# A nanobody against a Kaiserbacteria VWFA domain

A leucine sits in a loop of the target, its greasy side chain just ahead of a polar strand. Together with neighboring helices, this stretch forms the site on a VWFA domain-containing protein from Candidatus Kaiserbacteria. All structures and outcomes here are computed, so every verdict on binding is a prediction from a modeled interface.

Target: MRIPSIRAMLLGIALIAIATPAPATQPLRKEPVDLLLCLAADVSRSVNFERFRLQRNGYAEALVDKRVLQAISSGPHRRIGVTYIEWAGILQQKTVVEWTIIDGFDSAQHLVEQLVEMPRPFTGKTAIGTAIESCLQALYEAPYDAERKTVDVSGDGANNDGRAPSDARNDAVREGVVVNGLPILTPLALSRHPNHTHPPGGLEKYYRDNVIAGTGAFVVVAEDHQSFSAAIVKKMIAEIAMR

Starting nanobody: EVQLVESGGGLVQPGGSLRLSCAASGRPLDRLTMAWFRQAPGQEREFVAGIRRYGRYKLYADSVRGRFTNSRDNSKNTLYLQMNSLRAEDTAVYYCAAKEASPRDNSFLEEDFDYWGQGTLVTVSS

The predicted pose of the binder on its target:
């Protein structure tokens, strides 16, 4: 009998030792970058082999351009995340280059090597709304954190497949994503589908009215596929330097 | 191994509704990209509706947009297709298809799907 208090104290300690369920394991914090940039390039039927190579070479030249790299190095994290998607119809959405950190010439060159060596995935209709959605999916799954998230859409015609771009850009705004546009103009005499390449008011107006969204969203026009490289360099510098 | 079993097909009058189910096993739905295809007699199989990993984004063929709704229930590992305002041209065998979800593969091309159900017949006739 004599010392029941010692056992009561041990029972008290044992009650303290009753483990509560551990909180759920927190996911690892994603590595921060200054910008997540989803490049969405139109490879629809109107983009022939020459135009396709001009687009890919244009992106390749832009990614290693000294001014683009300088803009990247000027941000707080001195790096951005880039993915490159080629798209046509609603079923034809391909990530050609997965999310890659760019923090200088060497990392940019590695991305370019992947980009220029990949086969063309398909051809088809023009599903701009679905392309925006593909980028939104990629941004949601990105393995990096950024305060700035941007979809960069390039194309030579109005939407003719799937969801309206104006509906898809509303989704982008709800997710805090900016959508920028690069309409690539086609001379009317060379267009096989003028209602597609020349919507009412022109393709530039079409992009402004239906495609771009979010604070600071903008359009840069490529006057033709030959001028694509200069247009995309200008556009990427603006997208990256918006701080 | 992924297995897919469709159910819910049948005969319905024009304007009617049906709900198709696709019970998946062998993999959680969050690991899969899933779609519905259909094949009418004498026709090639065609895309109807798709749902991406995590259920965030859904795609529909233009012929069914606004009438069909794709959804899923992770607790039952089941994909659904709610078909409303059915028309004679919706008569077909409906197939559930799946593939491993991948950040690189956002396409819904028929040849990319590895797993297929047996199909369920939907007949729309007055």

Numbering is sequential along each chain, not by an antibody scheme. The binder's CDR2 meets the helices, while CDR3 runs along the target from the leucine, L91, to E98. Every swap is in the binder, and each design is compared with the parent, the best design so far.

## R52N and P103R

In CDR2, R52 hydrogen-bonds to target S134 and rests against Q137. In CDR3, the backbone of P103 bonds to target T95.

The pair is predicted to bind better and becomes the parent. N52 only grazes the helix, while R103 forms a salt bridge with target E98. Binder N106 now bonds to S134. The new charge pairing may help, but neither swap is tested alone.

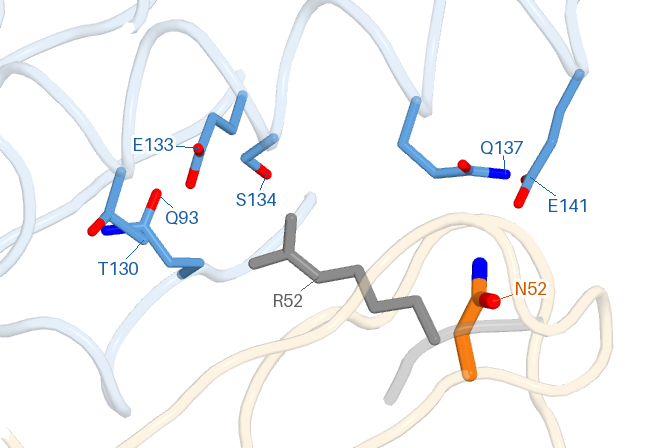
R52N near target S134, Q137 and E141, with the old side chain gray, the new one orange and target residues blue. In every panel, a dashed line is a polar contact in that particular model; the text counts only contacts that most of the models share.

## N106I

N106, in CDR3, hydrogen-bonds to target S134.

Predicted affinity decreases, and the parent stays. Isoleucine touches target I85, Q93, S134 and Q137, but its side chain cannot hydrogen-bond. Binder S107 and F108 also lose their backbone pairing with the target, suggesting that the branched side chain displaces the loop.

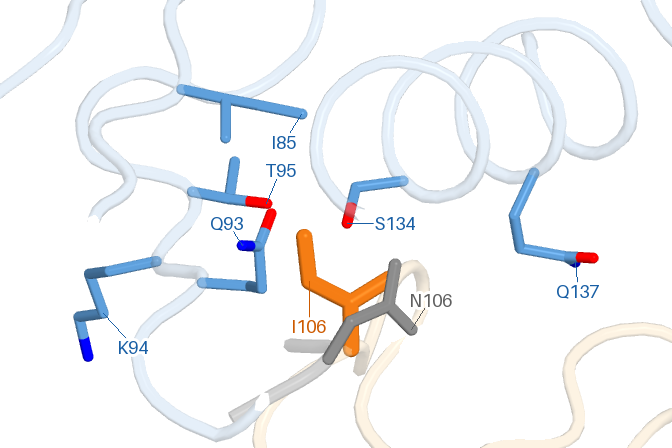
N106I among target I85, Q93, S134 and Q137.

## R104L

R104, in CDR3, forms a salt bridge with target E98 and bonds through its backbone to T95.

The result is a large predicted loss. Leucine keeps the backbone bond and leans on T95, but leaves E98. Removing a positive charge beside this carboxylate is the likely cost.

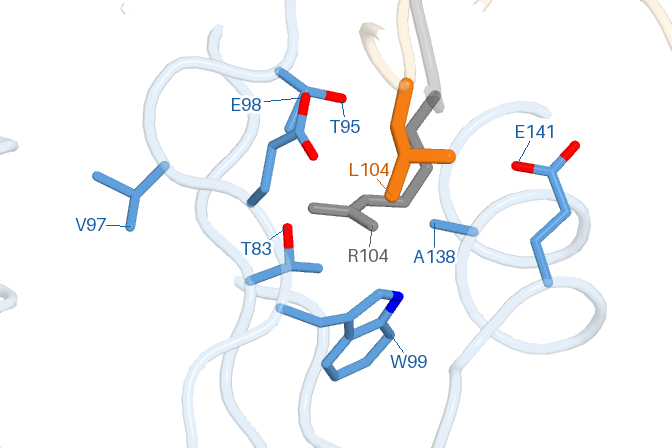
R104L beside target T95 and E98.

## D105V and S107N

In CDR3, D105 forms a salt bridge with target K94. S107 pairs backbone to backbone with target Q93 and also bonds to the main chain of L91.

This design is predicted to bind far worse, and the model cannot place it reliably. Valine removes a charge and asparagine enlarges a small residue beside the strand; either could be responsible.

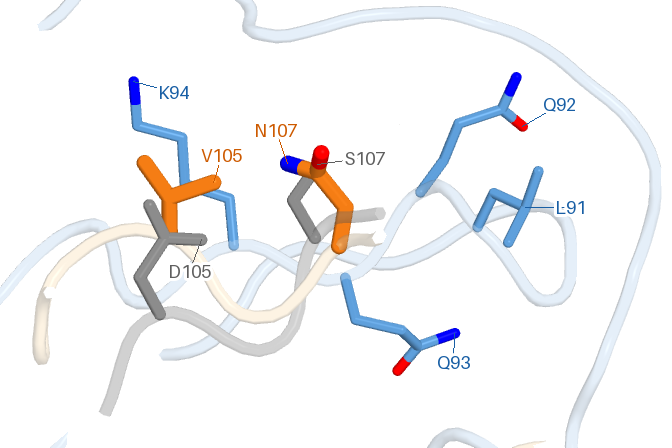
D105V and S107N along target L91, Q92, Q93 and K94.

## Y54L and R104K

Y54, in CDR2, lies against target Y140 and E141. R104 holds target T95 and E98.

The design outperforms the parent in silico, and both swaps carry forward. L54 covers the same helix residues, K104 only brushes T95 in this model, and binder R53 gains a salt bridge with E141. Perhaps the smaller leucine makes room for that bridge, though the swaps are not separated here.

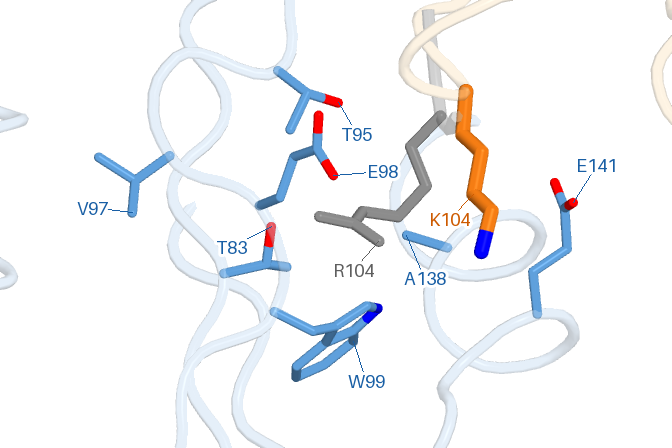
R104K near target T95 and E98.

## Y57F and R103G

Y57, in CDR2, contacts target E133 and Q137 and hydrogen-bonds to S134. In the current parent, R103 makes only glancing contact with target T95 and E98.

The predicted effect is strongly negative. F57, lacking the hydroxyl, loses S134 and Q137 and sits against T130 and E133. G103 remains peripheral. The missing hydroxyl could matter, as could a CDR3 loosened by glycine.

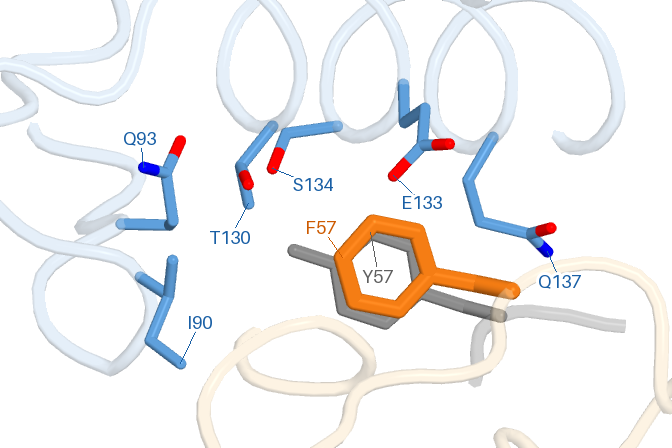
Y57F near target T130, E133, S134 and Q137.

## L109N

L109, in CDR3, nestles against target L91.

Predicted affinity decreases sharply. Asparagine bonds to the backbone of L91, but the hydrophobic contact goes, along with the backbone pairing of binder S107 and F108. The leucine-to-leucine contact probably steadies this end of the loop.

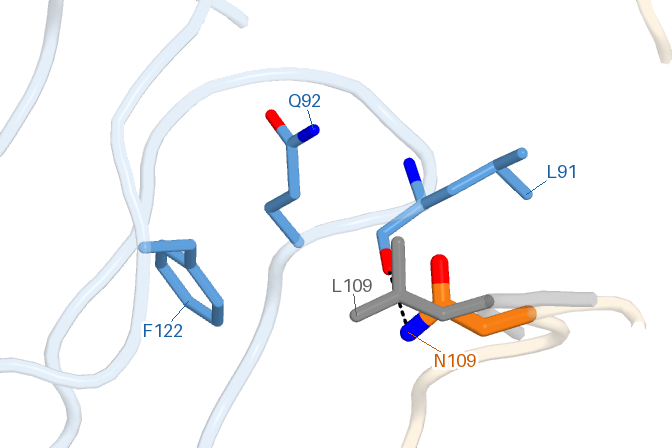
L109N beside target L91, Q92 and F122.

## N106H

In the current parent, N106 pairs its backbone with that of target Q93.

The swap is a predicted loss. Histidine contacts target Q93, S134, Q137 and A138, but the Q93 backbone bond is gone. As with isoleucine, touching more of the target does not pay, which suggests that the compact amide fits better between strand and helix.

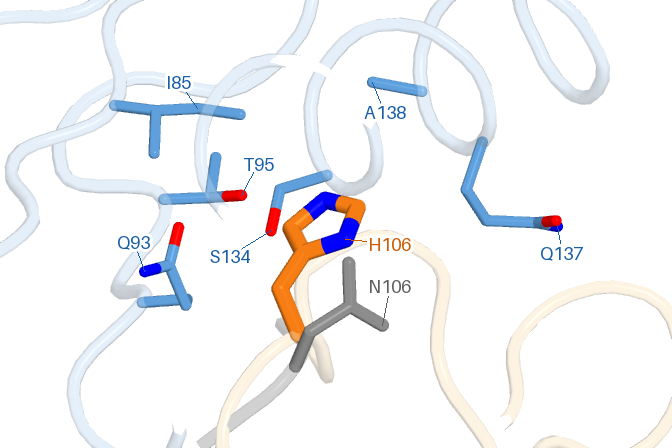
N106H among target Q93, S134, Q137 and A138.

## T33D

T33, in CDR1, has no consistent contact with the target.

The design is predicted to bind better and becomes the parent. D33 makes no lasting contact either, but binder N52 gains a hydrogen bond to target Q137. An indirect effect on CDR2 is possible; direct contacts do not explain the gain.

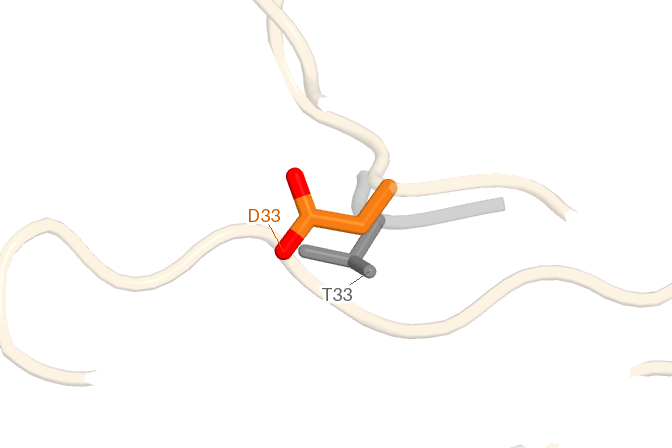
T33D, with no target residue close enough to be drawn.

## F108I

F108, in CDR3, pairs its backbone with that of target L91.

This variant underperforms badly in silico and yields no trustworthy binding arrangement. Although the original bond uses only backbone atoms, the side chain evidently matters. An aromatic ring may support the loop's shape in a way that beta-branched isoleucine cannot.

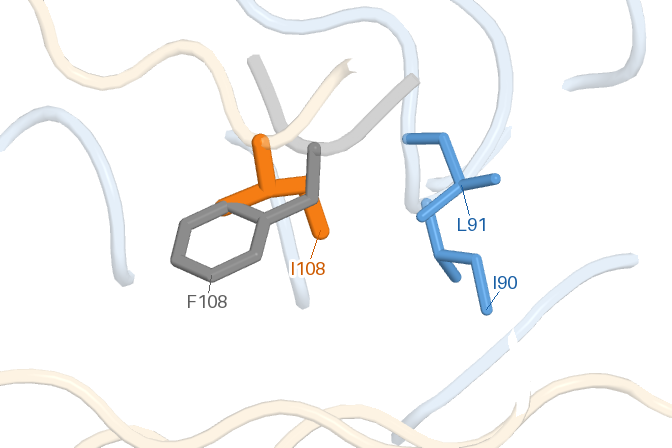
F108I next to target I90 and L91.

## K104R

In the current parent, K104 forms a salt bridge with target E98 and a backbone bond to T95.

Predicted affinity is essentially unchanged, so lysine stays. Arginine makes the same contacts. Set beside the leucine result, this suggests that positive charge matters more than which residue supplies it.

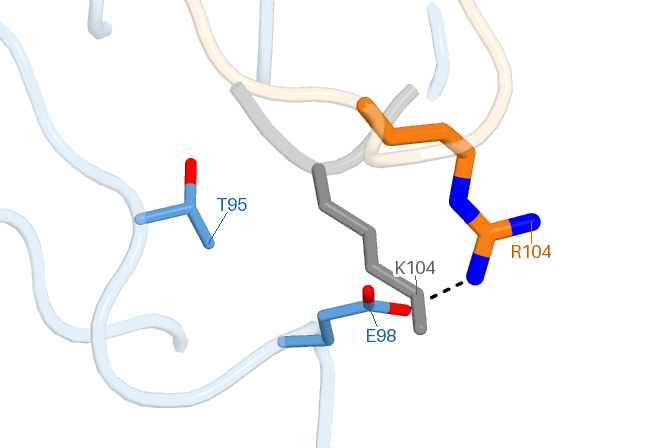
K104R beside target T95 and E98.

## D105W and L109V

D105 pairs with the charge of target K94, and L109 rests on target L91.

A large predicted loss follows, with no dependable model of the complex. Tryptophan replaces a small acid with a bulky neutral ring, while valine shortens a hydrophobic contact. Both plausibly hurt, but their shares are unknown.

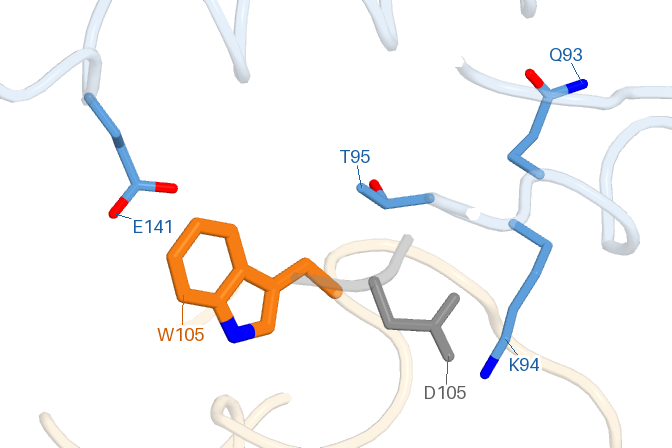
D105W laid onto the earlier design's pose, near target Q93, K94, T95 and E141.

## R53E and Y57S

In CDR2, R53 forms a salt bridge with target E141, and Y57 lies across target E133, S134 and Q137.

The pair is predicted to bind much worse, and its placement is uncertain. Glutamate would face a like charge at E141, and serine would leave helix surface uncovered. Either change could account for the result.

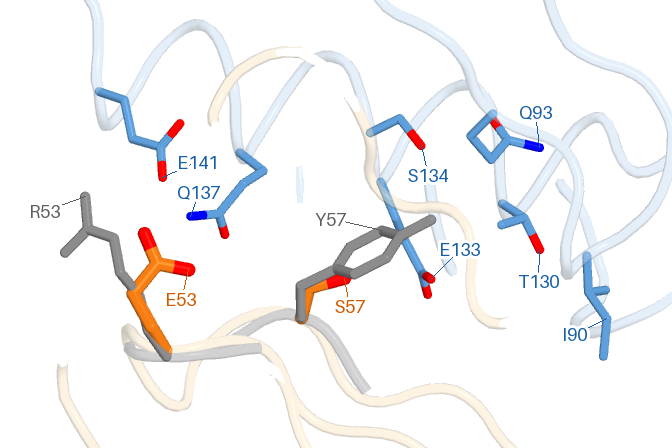
Y57S and R53E near target E133, S134, Q137 and E141.

## F108Y

F108 shares a backbone hydrogen bond with target L91.

The predicted effect is about neutral, and the parent is kept. Tyrosine preserves the bond and adds contact with L91. Its tolerance, in contrast to isoleucine, supports a preference for an aromatic ring.

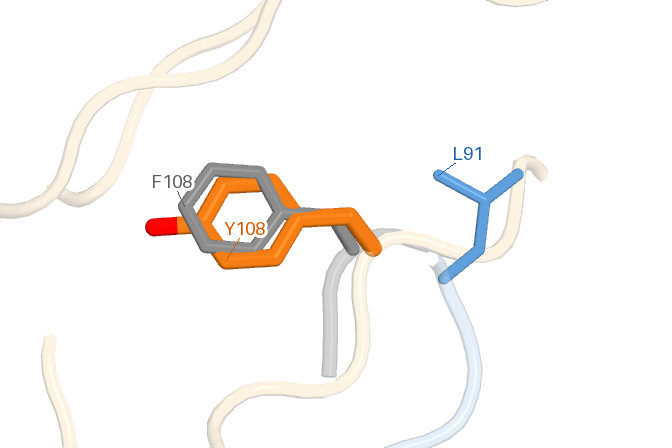
F108Y beside target L91.

## What this target wants from a binder

The best design carries T33D, R52N, Y54L, P103R and R104K. It is predicted to bind far better than the start, with a confidently modeled interface.

Final nanobody: EVQLVESGGGLVQPGGSLRLSCAASGRPLDRLDMAWFRQAPGQEREFVAGINRLGRYKLYADSVRGRFTNSRDNSKNTLYLQMNSLRAEDTAVYYCAAKEASRKDNSFLEEDFDYWGQGTLVTVSS

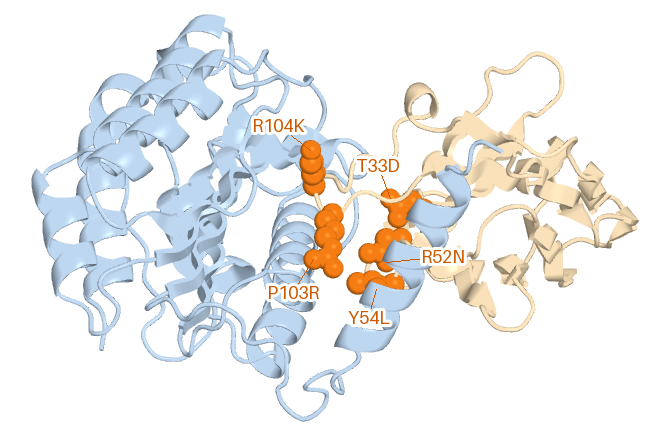
The final complex, with the target pale blue, the binder pale orange and side chains that differ from the start as orange spheres.

The predictions favor a CDR3 whose residues 106 to 108 pair with the target's backbone at Q93 and L91. That means compact asparagine at 106, an aromatic ring at 108 and leucine at 109, which joins framework F47 against target L91. Binder 104 needs lysine or arginine for target E98. D105, opposite target K94, and the small S107 look worth keeping, though they were changed only in paired swaps.

On the helices, the favored design sets binder R53 against target E141, R56 against E175, L54 against Y140 and Y57 across E133, S134 and Q137. Binder N52 bonds to Q137, perhaps helped indirectly by D33. Individual roles in CDR2 are less certain, since none is tested alone.

The predictions disfavor leucine at 104, isoleucine or histidine at 106, isoleucine at 108 and a polar amide at 109. Extra contacts do not appear to repay lost backbone pairing or a lost charge partner.